User: The target is a response regulator receiver protein from Colwellia.

Target sequence: MIKVMLVDDSPVILSVIESIIRTEVKHDIELLPFLDPSLAKEKFLNISPDFVITDIDMPNVSGFELIEYIKSVASIPILAMSGSSFDDNCTDTILHCSTLYGADHKILKSELSEKFSELVTEIITTL

Starting binder: MFFPGMTIREFILLIRAYVQEQRALNGEEPSDEFTDAELRAGIDYIRRFLREEGPEAAFRRFLPQ

The two are predicted to dock like this:
């Protein structure tokens, strides 16, 4: 059983990712979704996930802050995701910066249906 | 570290503006393809600027209307 912490302030995105994992990823995953990055940060050490998937553009505690914190206390893979409805150049820079904060992988939300399951399977098999 | 009320998009726009300004000072052409070194320097500079001068000053300095 692989514990995956999933952080995104969009309930729709959480549902989409849960559905992709359930239907397309064959590994046994305990998915732990969080709408609130502050709560995810607070609960991180108690949960001790094997893998974190996090949005970047979130209010209060940014994905950059969350990534930086997680890397300061753990050595687990982090997949950063972002989607901007109107500014693709800004989105690319957001994801590039997330790798500088410590994200190991990145994905555009527009790519979830096409690329997410394969990327997640690859990350899990290299744990 | 972010200031309350600043969006990620605003922070990124400040960084991009800083990097483009540094390129101009070095005689380089503008580009949307940023290196790790440029972004690390931008992140460090903009975070320090925000801490010392605040977001209103940062917007005036790097994102004038």

All structures and changes in binding here are predictions, not measurements.

For the first step, is the F49Y variant predicted to be a stronger or weaker binder than the starting design?

Reply: Neither; it is predicted to bind equivalently. Position 49, in the binder's second helix, makes no steady target contact with either side chain, so the added hydroxyl has no evident partner. The starting design stays.

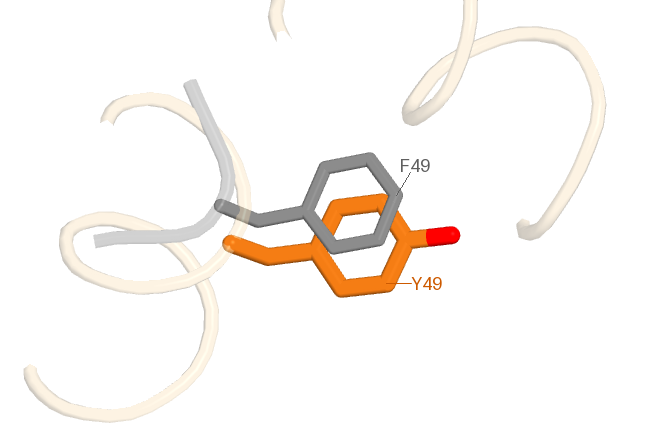
F49Y, with no target residue near enough to draw; close-ups show old side chains in gray, new ones in orange and target residues in blue. Dashes in these pictures mark polar contacts in a single prediction; a bond that most other predictions lack is treated as absent in the text.

User: Is binding expected to improve with F11R+R16K+F34M?

Reply: No, it is expected to worsen. In the first helix, R11 trades packing on the target's F64 for a salt bridge with E65. K16 still touches the target's T93 but loses arginine's hydrogen bonds to it and to the N89 backbone. Loop position 34 stays peripheral. The causes can't be separated, and none of the three is kept.

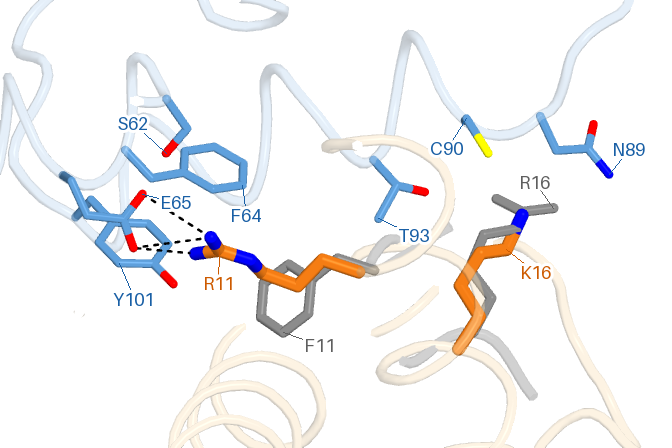
R16K and F11R, with target residues including F64, E65, N89 and T93.

User: If I8A+F11V+L39F were made, would the prediction be stronger or weaker binding?

Reply: Much weaker, with no reliable bound arrangement, so the set is dropped. Binder I8 and F11 originally cover the target's F64, while L39 rests on H96, C97 and L100. Shrinking two hydrophobic side chains and enlarging another plausibly spoils the fit.

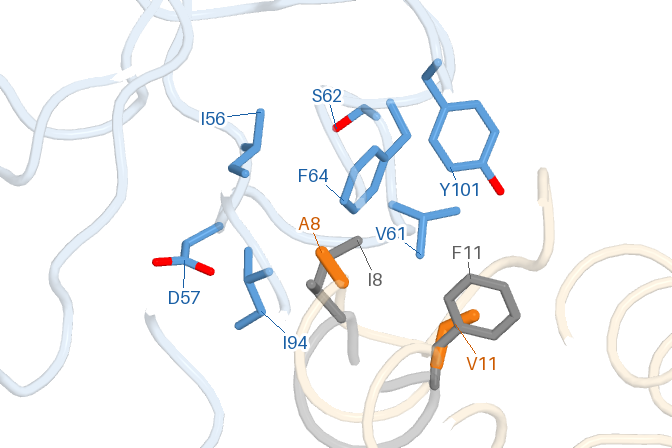
I8A and F11V, with target residues including I56, D57, F64 and I94.

User: How does predicted binding shift, if at all, with F2H+I8V+L25A?

Reply: It shifts upward, making this the best design so far. V8 keeps isoleucine's contacts with the target's D57, F64 and I94, and exchanges S62 for I56. Loop residue H2 leaves the target's S62 and grazes E65, while position 25 has no steady contact. Valine may suit this hydrophobic patch, but its contribution isn't isolated.

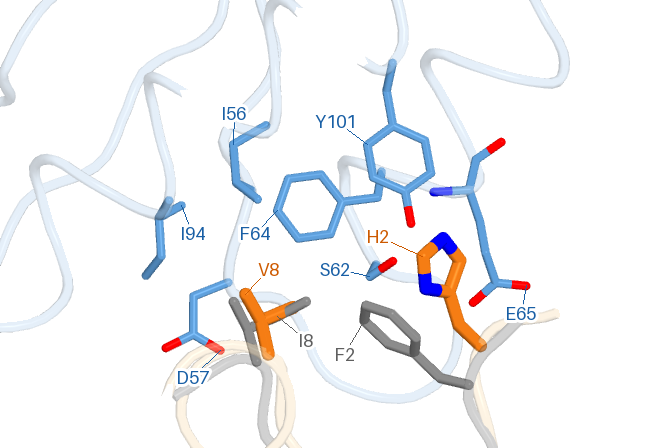
I8V and F2H, with target residues including I56, F64, E65 and I94.

User: Which describes F34M alone in the predictions: stronger or weaker than the best design so far?

Reply: Far weaker, so F34 stays. Both side chains only brush the target's T93 and H96, though binder R16 loses its hydrogen bond to T93. Direct contacts explain little; the ring may support the binder's loop.

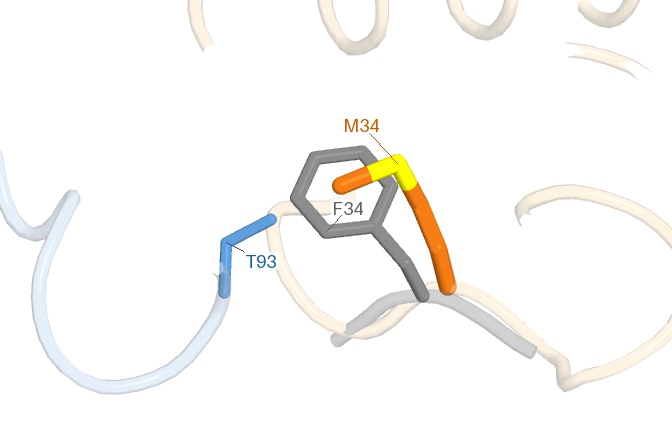
F34M beside the target's T93.

User: Does the modelled binder hold the target better with L39Y?

Reply: No, much worse. Tyrosine keeps leucine's contacts with the target's H96, C97 and L100 and adds T93. The contacts don't explain the loss, although a large, polar-tipped ring may fit poorly here. L39 remains.

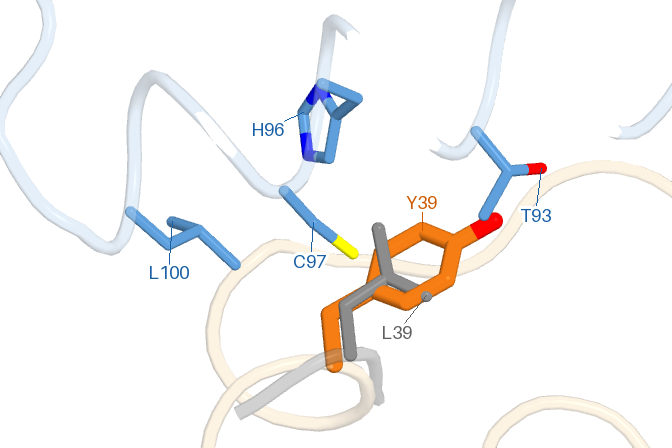
L39Y with the target's T93, H96, C97 and L100.

User: With R16M, would you expect a stronger or weaker binder?

Reply: Stronger, by prediction, and it becomes the best design so far. Methionine gives up the hydrogen bond to the target's T93 but lies against N89, T93 and now C90. Binder D32 also gains contact with N89, and L39 with T93. A flexible, uncharged chain seems to suit this surface.

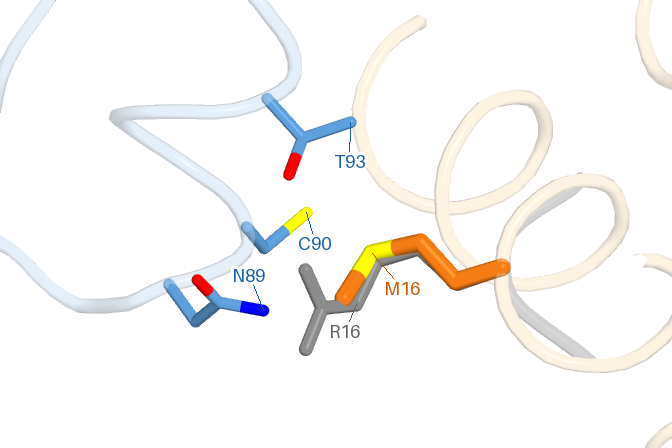
R16M with the target's N89, C90 and T93.

User: Does T35S move computed binding either way?

Reply: It stays about level. This loop residue hardly reaches the target's H96 in either form, so the lost methyl group probably matters little. T35 is retained.

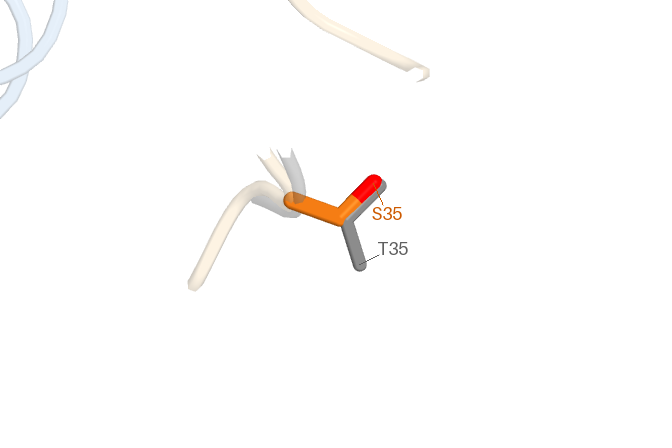
T35S, with no target residue close enough to show.

User: Is D36S+R40E better described as a stronger or weaker predicted binder?

Reply: A weaker one, and it is set aside. In the second helix, S36 preserves the hydrogen bond to the target's H96 but loses aspartate's packing on L100, which E40 still touches. Binder H2, R9 and M16 also lose contacts. Either the shorter side chain or the charge reversal could be responsible.

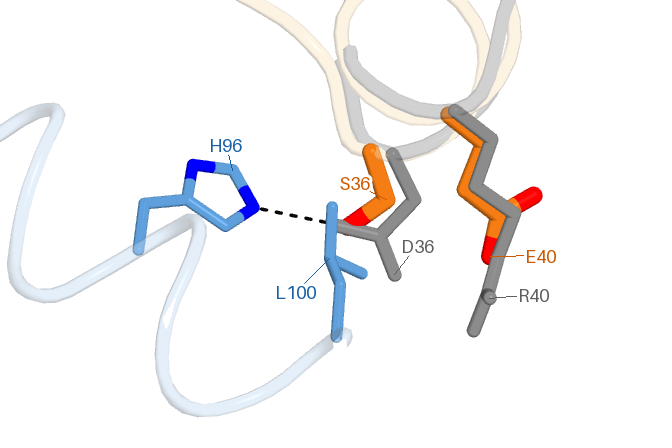
D36S and R40E with the target's H96 and L100.

User: Is the binder predicted to do better with R9M+L13E+D36Y?

Reply: No, far worse, and no dependable binding position emerges. The substitutions remove R9's salt bridge to the target's D88, put a charge where L13 meets C90, and replace H96's hydrogen-bond partner with a bulky ring. Any could hurt, and none is carried forward.

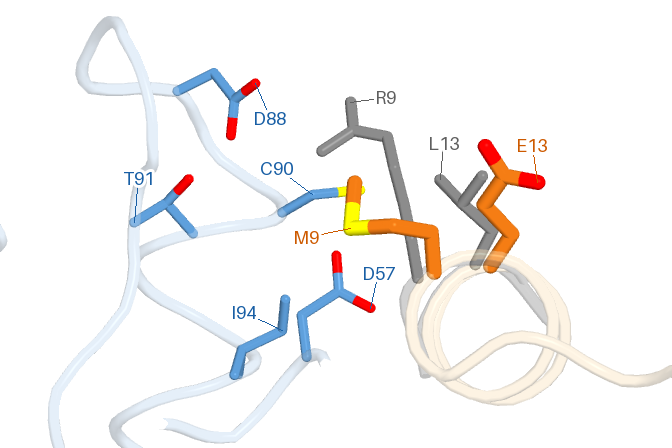
R9M and L13E, with target residues including D57, D88 and C90.

User: If F59K were made, would you call the modelled result stronger or weaker?

Reply: Weaker, so F59 stays. Neither residue at this third-helix position steadily contacts the target, yet binder H2 loses its hold on N60, and L13 on C90. The effect looks indirect, perhaps through the binder's own packing.

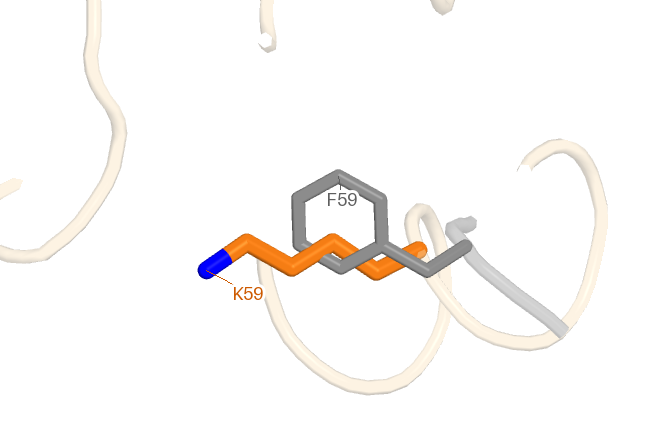
F59K, with no target residue within drawing range.

User: Can you tell me how expected binding shifts with M1F+T7I+M16R?

Reply: It is predicted to fall sharply, and the set is discarded. F1 spreads over the target's F64, E65, E68 and Y101, where methionine only skimmed E65, and I7 loses threonine's faint touch on D57. R16 regains the T93 hydrogen bond but loses N89 and C90. Undoing R16M probably contributes, though the binder's opening loop also rearranges its contacts.

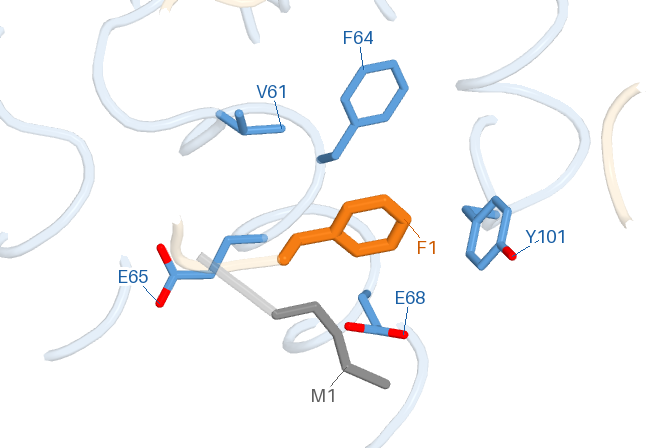
M1F, with target residues including F64, E65, E68 and Y101.

User: Does F11M+M16E come out stronger or weaker in the predictions?

Reply: Much weaker, so neither is adopted. M11 no longer packs against the target's F64. E16 hydrogen-bonds to T93 but gives up N89 and C90. Binder M1 and R9 find new contacts, which apparently cannot make up for the lost packing.

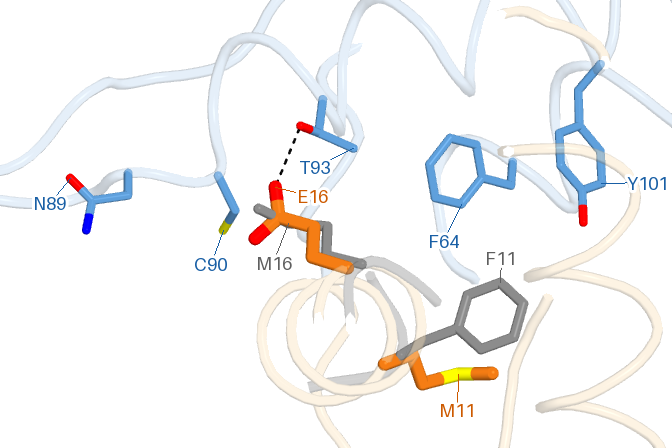
M16E and F11M, with target residues including F64, N89, C90 and T93.

User: Is L39V expected to bind the target better?

Reply: No, the prediction is far worse, without a trustworthy placement on the target. Valine is probably too short to span the target's T93, H96, C97 and L100 as leucine does. L39 stays.

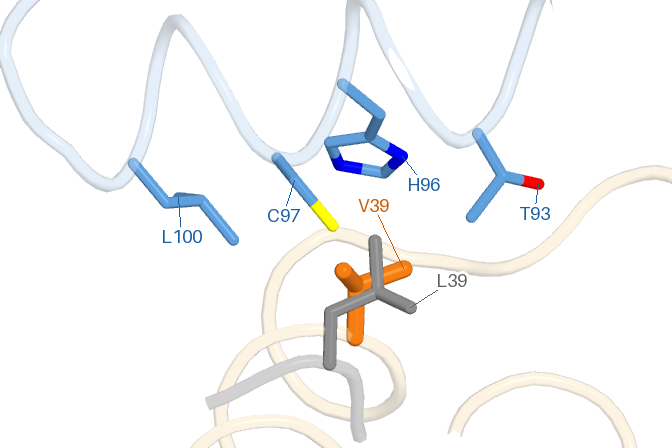
L39V with the target's T93, H96, C97 and L100.

User: And if L39I were made, is the predicted binder stronger or weaker?

Reply: Far weaker, so leucine is kept again. Isoleucine retains the target's C97 and L100 but misses T93 and H96, and binder I12, M16 and D32 lose contacts too. The two side chains are the same size, so where they branch seems to matter.

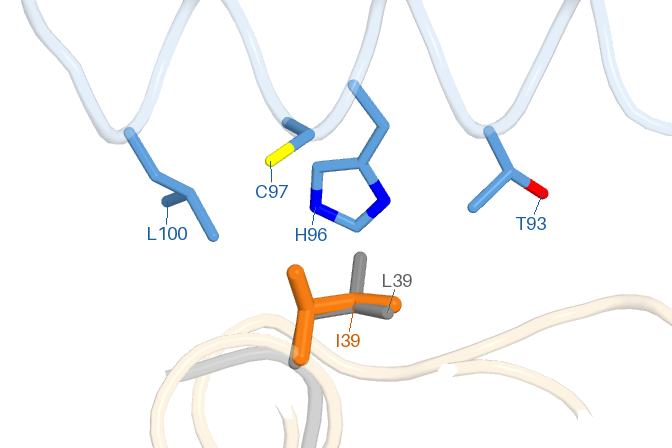
L39I with the target's T93, H96, C97 and L100.

User: Which way, if any, does modelled binding go with I12V+L14A?

Reply: Upward, giving a new best design so far. In the first helix, V12 keeps the target's F64, C90, T93 and I94 while releasing C97. Position 14 has no steady contact before or after. Binder F3 gains packing on F64 as H2 leaves N60. A smaller residue may let the helix settle better, but neither substitution is tested alone.

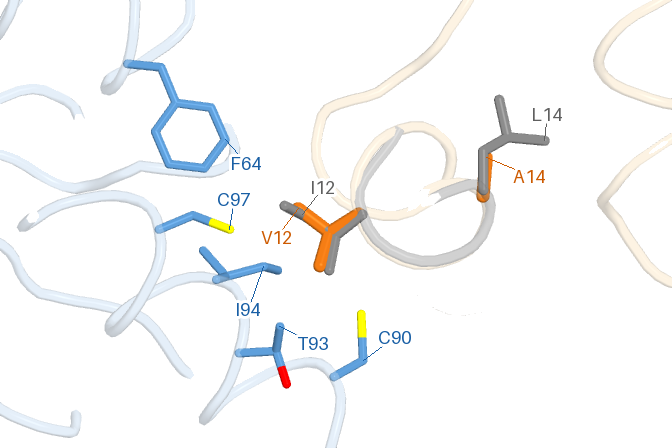
I12V and L14A, with the target's F64, C90, T93, I94 and C97.

User: Is H2D a stronger or weaker predicted binder than that design?

Reply: Neither; it is about the same, and H2 stays. Histidine touches the target's E65 and hydrogen-bonds to E68. Aspartate puts a negative charge near E68 but hydrogen-bonds to Y101, which may offset the repulsion.

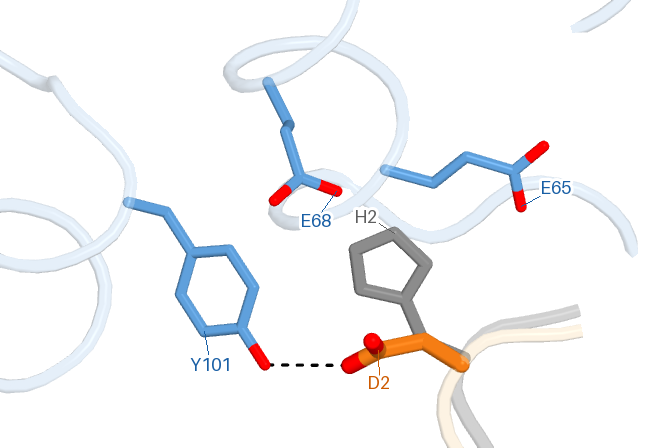
H2D with the target's E65, E68 and Y101.

User: Which design is best overall, and what does this target want?

Reply: The best carries F2H+I8V+L25A, R16M and I12V+L14A. It is predicted to bind far better than the starting design, with a confidently modelled interface.

Final binder: MHFPGMTVREFVLAIMAYVQEQRAANGEEPSDEFTDAELRAGIDYIRRFLREEGPEAAFRRFLPQ

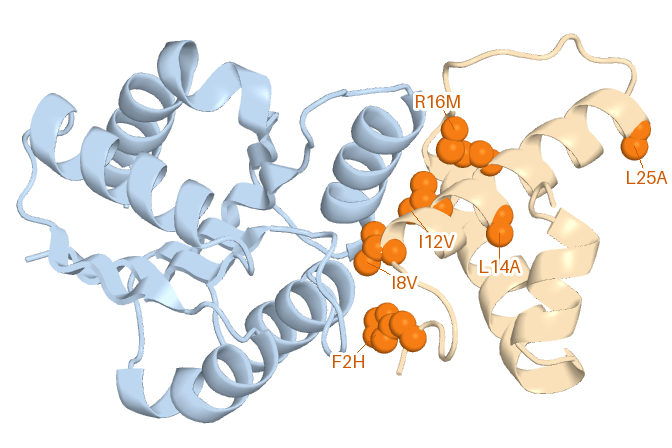
The final complex, with the target pale blue, the binder pale orange and side chains that differ from the start as orange spheres.

The predictions favor a well-fitted hydrophobic core. Binder V8 and V12 sit on the target's F64 and I94, with F3 and F11 also covering F64, although both valines arrive alongside other substitutions. The clearest single-position preferences are methionine over arginine at binder position 16, against the target's N89, C90 and T93, and leucine at 39, across T93, H96, C97 and L100.

Around that core, the favored design keeps polar pairings: binder R9 with the target's D88, D32 with N89, and D36 with H96. Their individual worth is untested. Binder positions 2, 35 and 49 tolerate the single substitutions tried.

The predictions argue against aromatic or beta-branched residues at 39, charge at 16 and, less certainly, replacing F11. They also favor keeping F34 and F59, despite how little either touches the target.